# Nanobody design against an ATP-binding protein from Winkia

The target is an ATP-binding protein from Winkia, possibly a single domain of it.

Target sequence: MKIKIGLRENSRELIVKTDLDAQALAQEISAAAKEARALVFEAEKQDTVILPATGIAYVQVVTEEPRKVGFGL

Starting nanobody, numbered sequentially along the chain: QVQLQESGGGLVQAGGSLRLSCATSTHISNLKSMAWFRQAPGKEREFVAVLRLKTGITDYANSVKNRFTISRDNAKNTVYLQMNSLKPEDTAVYYCAASNRYVFTTLAEFYNNWGQGTQVTVSS

Here is the predicted structure of the unmutated complex.
């Protein structure tokens, strides 16, 4: 799953892959924030991303559709 | 199919120490994470510790933080749980779990390989 992570005090988003689904990710973010743990994102062919749960402003699950053949969209 | 075999459980007095072992049937480098869960009678299985095998980064449940240490020995294809300053509330069946996917969650449903469990009993 590809996600965009919005950071507190930073306008740039992180783009991260995770093998978690959206429900599991929401639960892990909530648990990490409550317990003052860092989030660690590892994935195939991705550098490891470590961030404090309190540094997250939002998370967007990215949905991509296949390109349509023809008109070039 | 990865097979996991726990050992090292037993009876120990409060304040004591115990080390659990989890041997794997594969090279540990073929796995992405190994974790410990525990289940006390009448309760749901709860997260204890996780080791991310690529980076060595660990996490612990707050109830065991600073008392338990997860570690590995690659030569023996074994993961350990060192349990110090044991309390009666640590009494449970301890399960080793593993994943070949990058899922480092406190949620048991994301681990697809499990051991049979080993009993740890802490007396007061």
């Amino acid at each position: 799953m590809k996600i965009k992570i919005g950071l507190r005090e930073n306008s740039r988003e992180l783009i991260v892959k995770t093998d978690l689904d959206a429900q599991a990710l929401a639960q892990e973010i909530s648990a990490a924030a409550k317990e003052a743990r860092a989030l660690v994102f590892e994935a195939e062919k991705q550098d490891t991303v470590i961030l404090p749960a309190t540094g997250i402003a939002y998370v967007q699950v990215v949905t991509e559709e296949p390109r349509k053949v023809g008109f070039g969209l | 199919q990865v097979q996991l075999q726990e050992s090292g459980g037993g009876l120990v007095q409060a304040g004591g120490s115990l080390r659990l072992s989890c041997a794997t049937s594969t090279h540990i480098s073929n796995l992405k994470s190994m974790a410990w869960f525990r289940q006390a009678p009448g309760k749901e299985r709860e997260f204890v510790a996780v080791l991310r095998l690529k980076t060595g980064i660990t996490d612990y449940a707050n109830s065991v933080k600073n008392r338990f240490t997860i570690s590995r020995d690659n030569a023996k294809n074994t993961v350990y749980l060192q349990m110090n300053s044991l309390k009666p509330e640590d009494t449970a069946v301890y399960y080793c779990a593993a994943s070949n996917r990058y899922v480092f969650t406190t949620l048991a449903e994301f681990y697809n390989n499990w051991g049979q469990g080993t009993q740890v009993t802490v007396s007061s």

All structures and effects on binding described here are computed predictions, not measurements.

## 1. S99D

The binder's S99, in CDR3, has no stable contact with the target. Aspartate here has a negative predicted effect, and the complex can no longer be modelled with confidence. The contacts do not explain why, and the starting design remains the parent sequence.

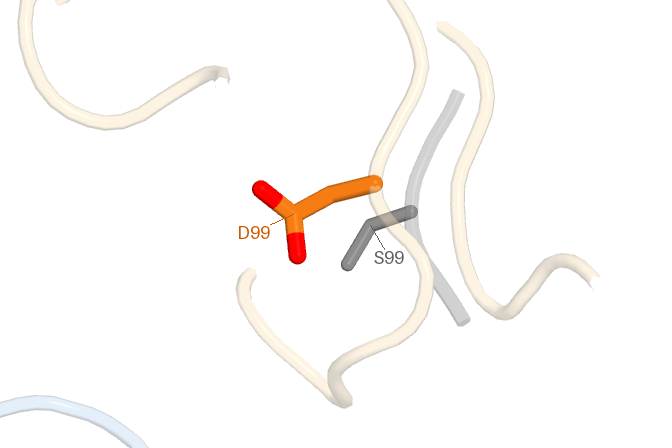
The S99D site, with the old side chain gray and the new one orange; target residues, blue in close-ups, are too distant to appear. Throughout, dashed lines are the polar contacts of just the one model drawn; the description keeps to bonds found in a majority of the models.

## 2. F104M/T105L

In CDR3, F104 rests against the target's E42, while T105 touches and hydrogen-bonds to helix residue E28. The predicted effect is positive, and both substitutions enter the parent sequence.

M104 lies against the target's strand residue V40, and their backbones form a hydrogen bond. L105 gives up the bond to E28 but stays against it and reaches the target's L20. Elsewhere, the binder's F47 gains contact with R37, while its R52 and T55 lose some packing. Backbone pairing and nonpolar burial may both help, but neither substitution can be credited alone.

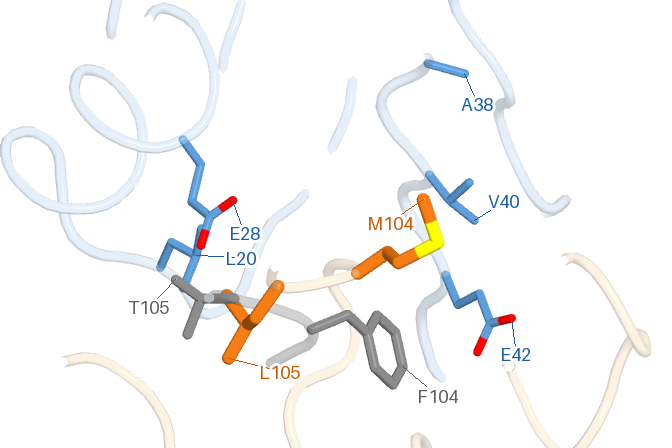
F104M/T105L with target residues L20, E28, V40 and E42.

## 3. F110H

F110, in CDR3, lies on the target helix at A24, Q27 and E28. Histidine has a positive predicted effect and is carried forward. It still touches A24 and E28, and adds hydrogen bonds to Q27 and E28. A ring with polar nitrogens probably suits this partly polar surface better than a hydrocarbon ring does.

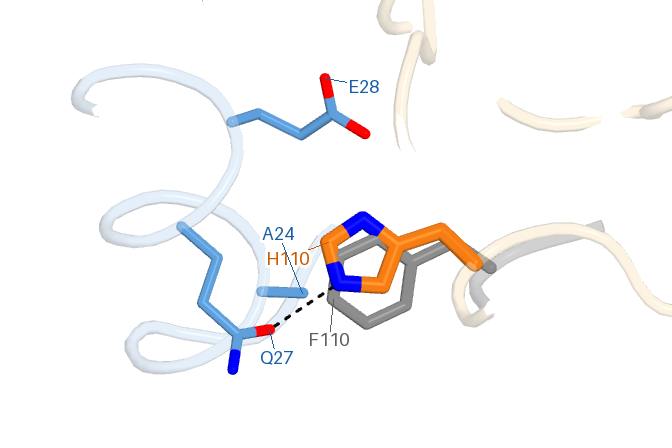
F110H with target residues A24, Q27 and E28.

## 4. T55H

In CDR2, T55 hydrogen-bonds to the target's E42. The predicted effect of histidine is positive, so it joins the parent sequence. H55 trades that bond for one to the target's loop residue T48, against which it also nestles. The larger side chain may simply reach this loop better.

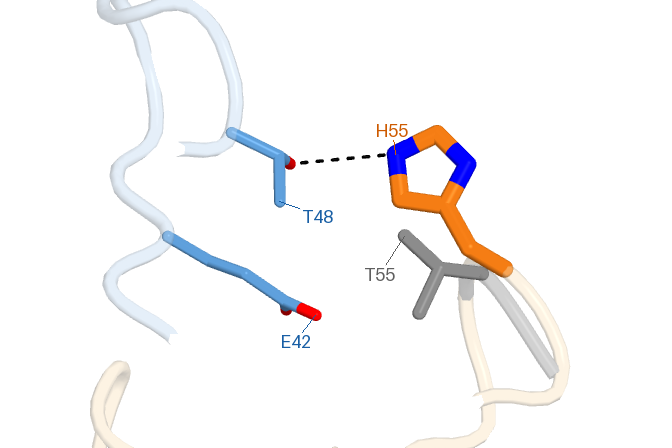
T55H with target residues E42 and T48.

## 5. L105N

The binder's L105 sits against the target's L20 and E28. With asparagine, the predicted effect is strongly negative, and leucine stays. N105 retains E28 but loses L20. The interface also shifts elsewhere: the binder's R52 loses its salt bridge to E42, and its K32 gains one to E44. A polar amide is probably a poor substitute for leucine's hydrophobic contact with L20.

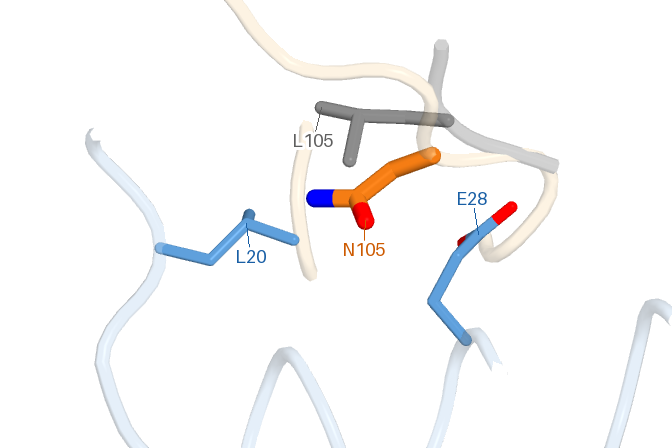
L105N with target residues L20 and E28.

## 6. Y102D

Y102, in CDR3, touches the target's D19, E42, A43 and E44, and its backbone hydrogen-bonds to D19 and E42. The substitution has a positive predicted effect and is adopted.

D102 preserves the backbone bonds and adds hydrogen bonds to the target's T18 and the backbone of D19, while fitting against T18, D19 and A43. These interactions appear to outweigh the like charge of nearby D19. An acidic neighborhood can accept a carboxylate that finds suitable donors.

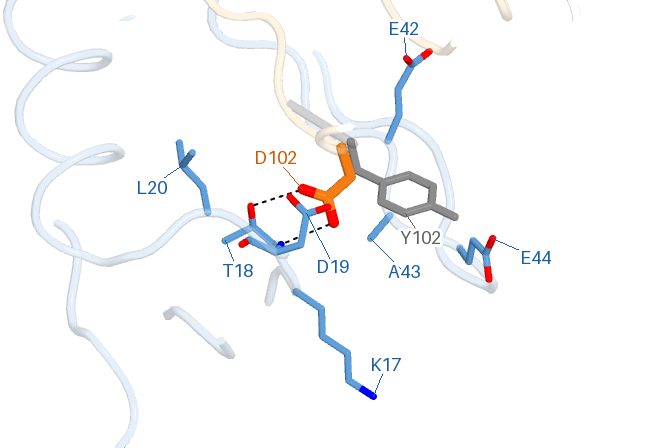
Y102D with target residues T18, D19, E42, A43 and E44.

## 7. D102G/V103L

The binder's D102 bonds to the target's T18 and D19, and the adjacent V103 touches the target's L20 and F41. Together, the substitutions have a negative predicted effect and are dropped.

G102 keeps only the backbone bonds to D19 and E42, whereas L103 extends its contacts to the target's E28 and L39. Losing the carboxylate and loosening the loop are plausible costs, though crowding by leucine cannot be excluded.

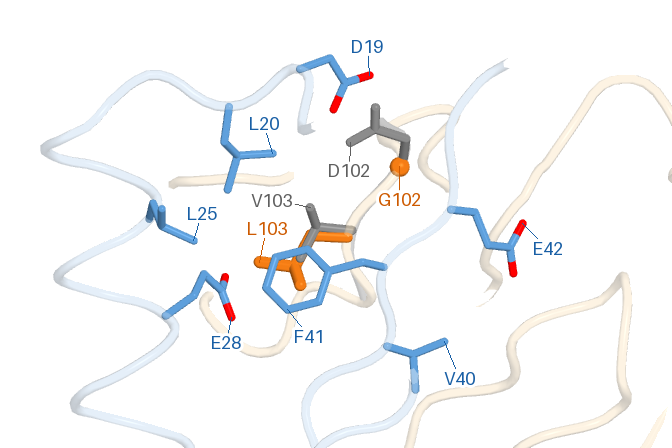
D102G/V103L with target residues D19, L20, E28, F41 and E42.

## 8. E109I

E109, in CDR3, makes no lasting contact with the target. The predicted effect is neutral, leaving the parent sequence unchanged. I109 only grazes the target's Q27, probably burying too little surface to matter.

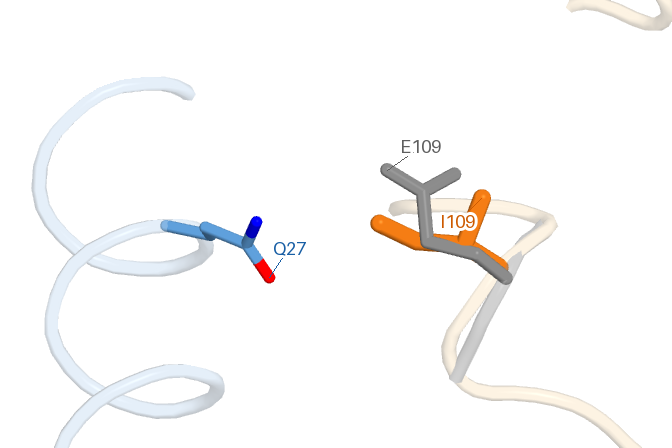
E109I with target residue Q27.

## 9. D102L

Leucine replaces the binder's D102, whose side chain bonds to the target's T18 and the D19 backbone. Here the predicted effect is negative, and aspartate is retained. L102 keeps its backbone bonds and touches the target's D19 and E42, but its side chain cannot hydrogen-bond. Tyrosine and glycine also lacked aspartate's extra bonds, which suggests that these matter more than bulk or relief of charge repulsion.

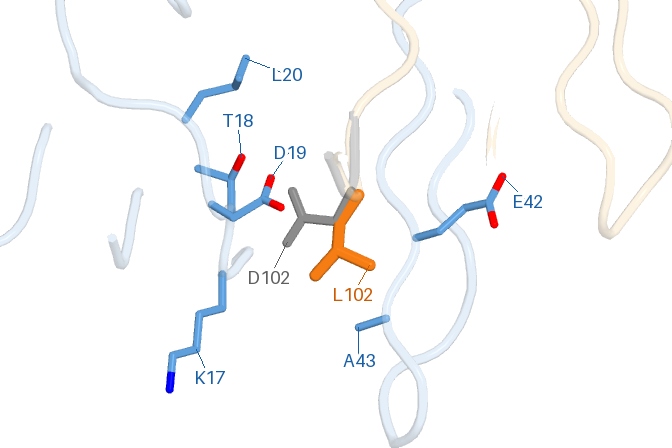
D102L with target residues T18, D19, E42 and A43.

## 10. K32D

K32, in CDR1, only brushes the target's E42 and E44. Reversing its charge is predicted to be neutral, and lysine stays. D32 has no stable target contact, and the binder's R101 stops resting against D19. The lysine was probably too peripheral to gain much from the acidic loop.

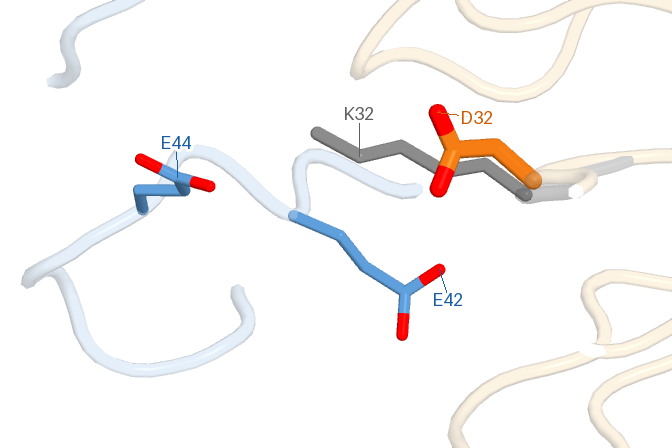
K32D with target residues E42 and E44.

## 11. V103G

The binder's V103 sits against the target's L20 and F41. Removing its side chain has a strongly negative predicted effect, so valine remains.

G103 forms a backbone hydrogen bond with the target's V40, and the binder's R101 gains a salt bridge to D21, but the hydrophobic contacts at 103 vanish. An unfilled space and a more flexible CDR3 likely cost more than the new polar contacts return.

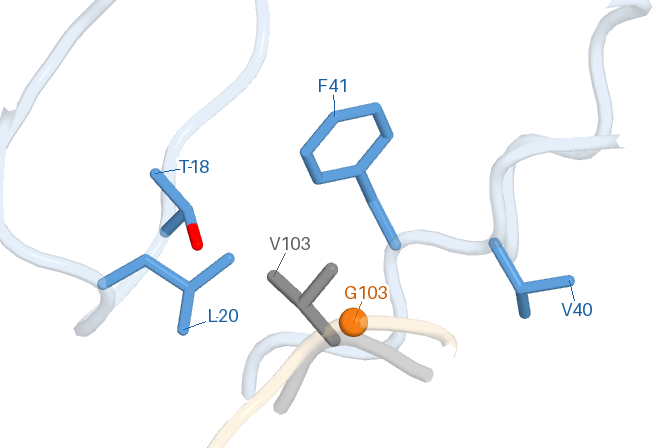
V103G with target residues L20, V40 and F41.

## 12. N112D

N112, late in CDR3, has no persistent target contact. Aspartate is neutral in the prediction and is not kept. D112 also stays clear of the target, so its charge presumably has little to act on.

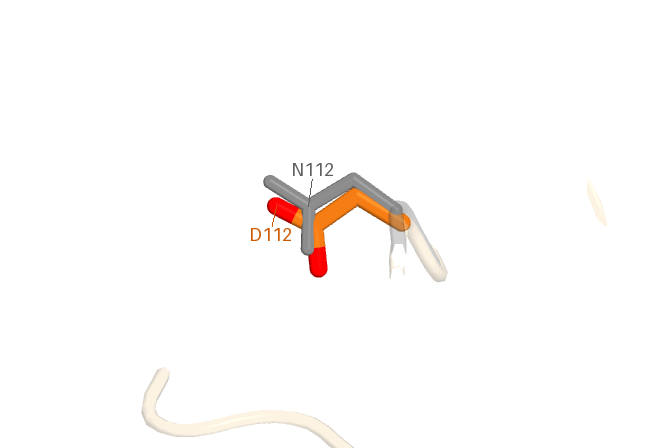
The N112D site, with no target residue near enough to draw.

## 13. K32D/S99D

The binder's K32 skims the target's E42 and E44, while its S99 has no stable contact. The pair has a neutral predicted effect and is not adopted. Neither aspartate engages the target. The penalty for S99D in trial 1 therefore seems to depend on context, whether the updated parent sequence or the accompanying K32D.

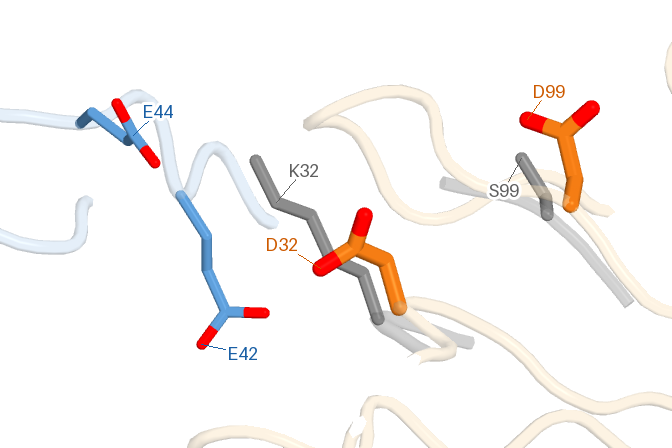
K32D/S99D with target residues E42 and E44.

## 14. L53W

L53, in CDR2, does not engage the target. With tryptophan the predicted effect is neutral, and the parent sequence stands. Even this large ring finds no stable contact, suggesting that the position lies outside the interface.

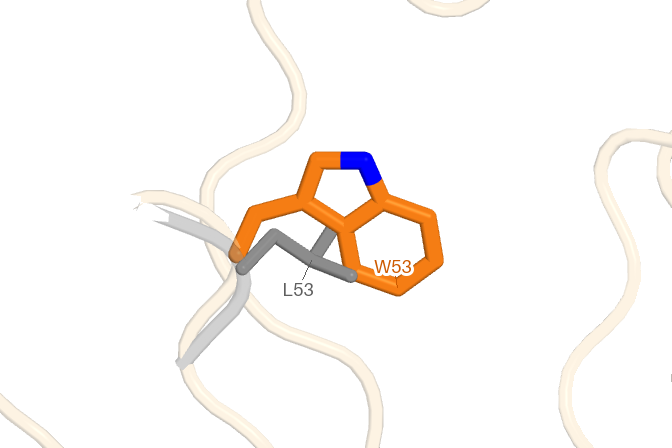
The L53W site, with no target residue within drawing range.

## 15. L53W/E109I

Neither L53 nor E109 of the binder has a lasting target contact. Changing both is predicted to be neutral, and neither substitution is retained. As in the separate trials, W53 stays clear and I109 merely skims the target's Q27, with no sign of cooperation.

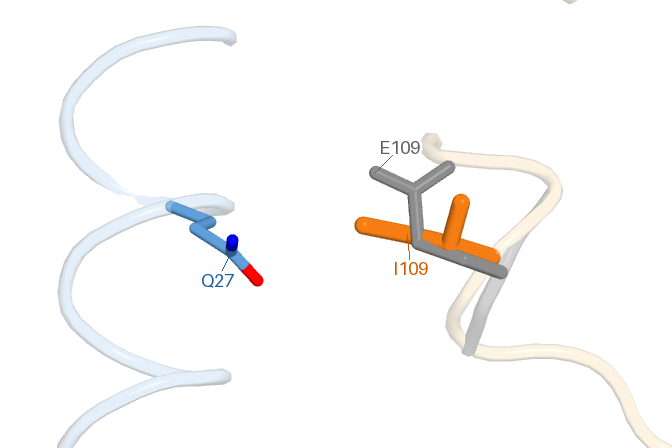
E109I with target residue Q27.

## 16. H55M

The binder's H55 touches and hydrogen-bonds to the target's T48. Methionine has a neutral predicted effect, so histidine stays. M55 maintains the contact without the hydrogen bond. This suggests that histidine's advantage over threonine comes mainly from reaching T48.

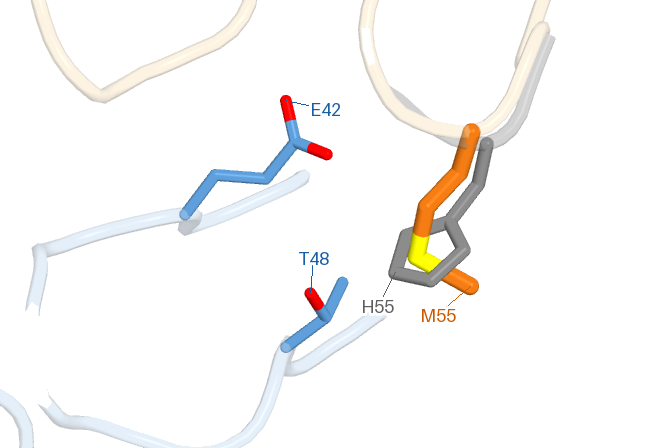
H55M with target residues E42 and T48.

## The final design

The best design is the parent sequence from trial 6, carrying T55H/Y102D/F104M/T105L/F110H. Its interface is modelled with confidence, and the predicted effect relative to the start is strongly positive.

Final sequence: QVQLQESGGGLVQAGGSLRLSCATSTHISNLKSMAWFRQAPGKEREFVAVLRLKHGITDYANSVKNRFTISRDNAKNTVYLQMNSLKPEDTAVYYCAASNRDVMLTLAEHYNNWGQGTQVTVSS

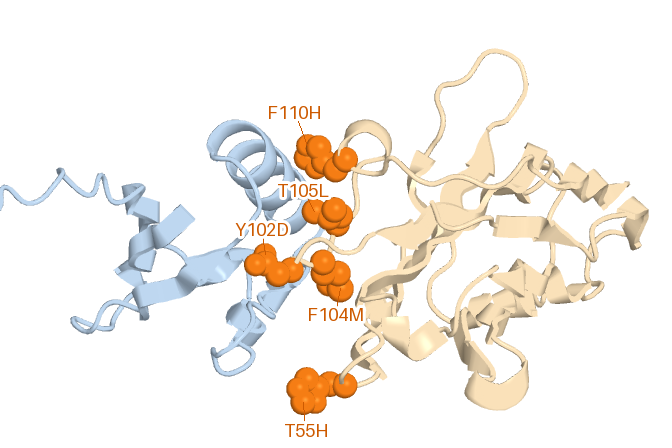
The final complex, with the target pale blue, the binder pale orange and the substituted side chains as orange spheres.

## What the target wants

The predictions favor an interface carried by CDR3, with hydrophobic side chains at binder positions 103 and 105. Valine at 103 covers the target's L20 and F41, and leucine at 105 lies against L20 and E28. Between them, M104 pairs its backbone with the target's V40, although its own contribution was never isolated.

Around this core, the predictions favor well-placed hydrogen bonding: aspartate at binder position 102 for the target's T18 and D19 backbone, and histidine at 110 for Q27 and E28. Binder position 55 appears to need a side chain that reaches the target's T48, and histidine or methionine serves. The binder's R52, I57, T106 and L107 also contact the target but were not varied.

The substitutions to avoid most are V103G and L105N, followed by those that strip the hydrogen-bonding side chain from 102. Those tried at binder positions 32, 53, 109 and 112 offer no predicted gain, and aspartate at 99 is at best neutral.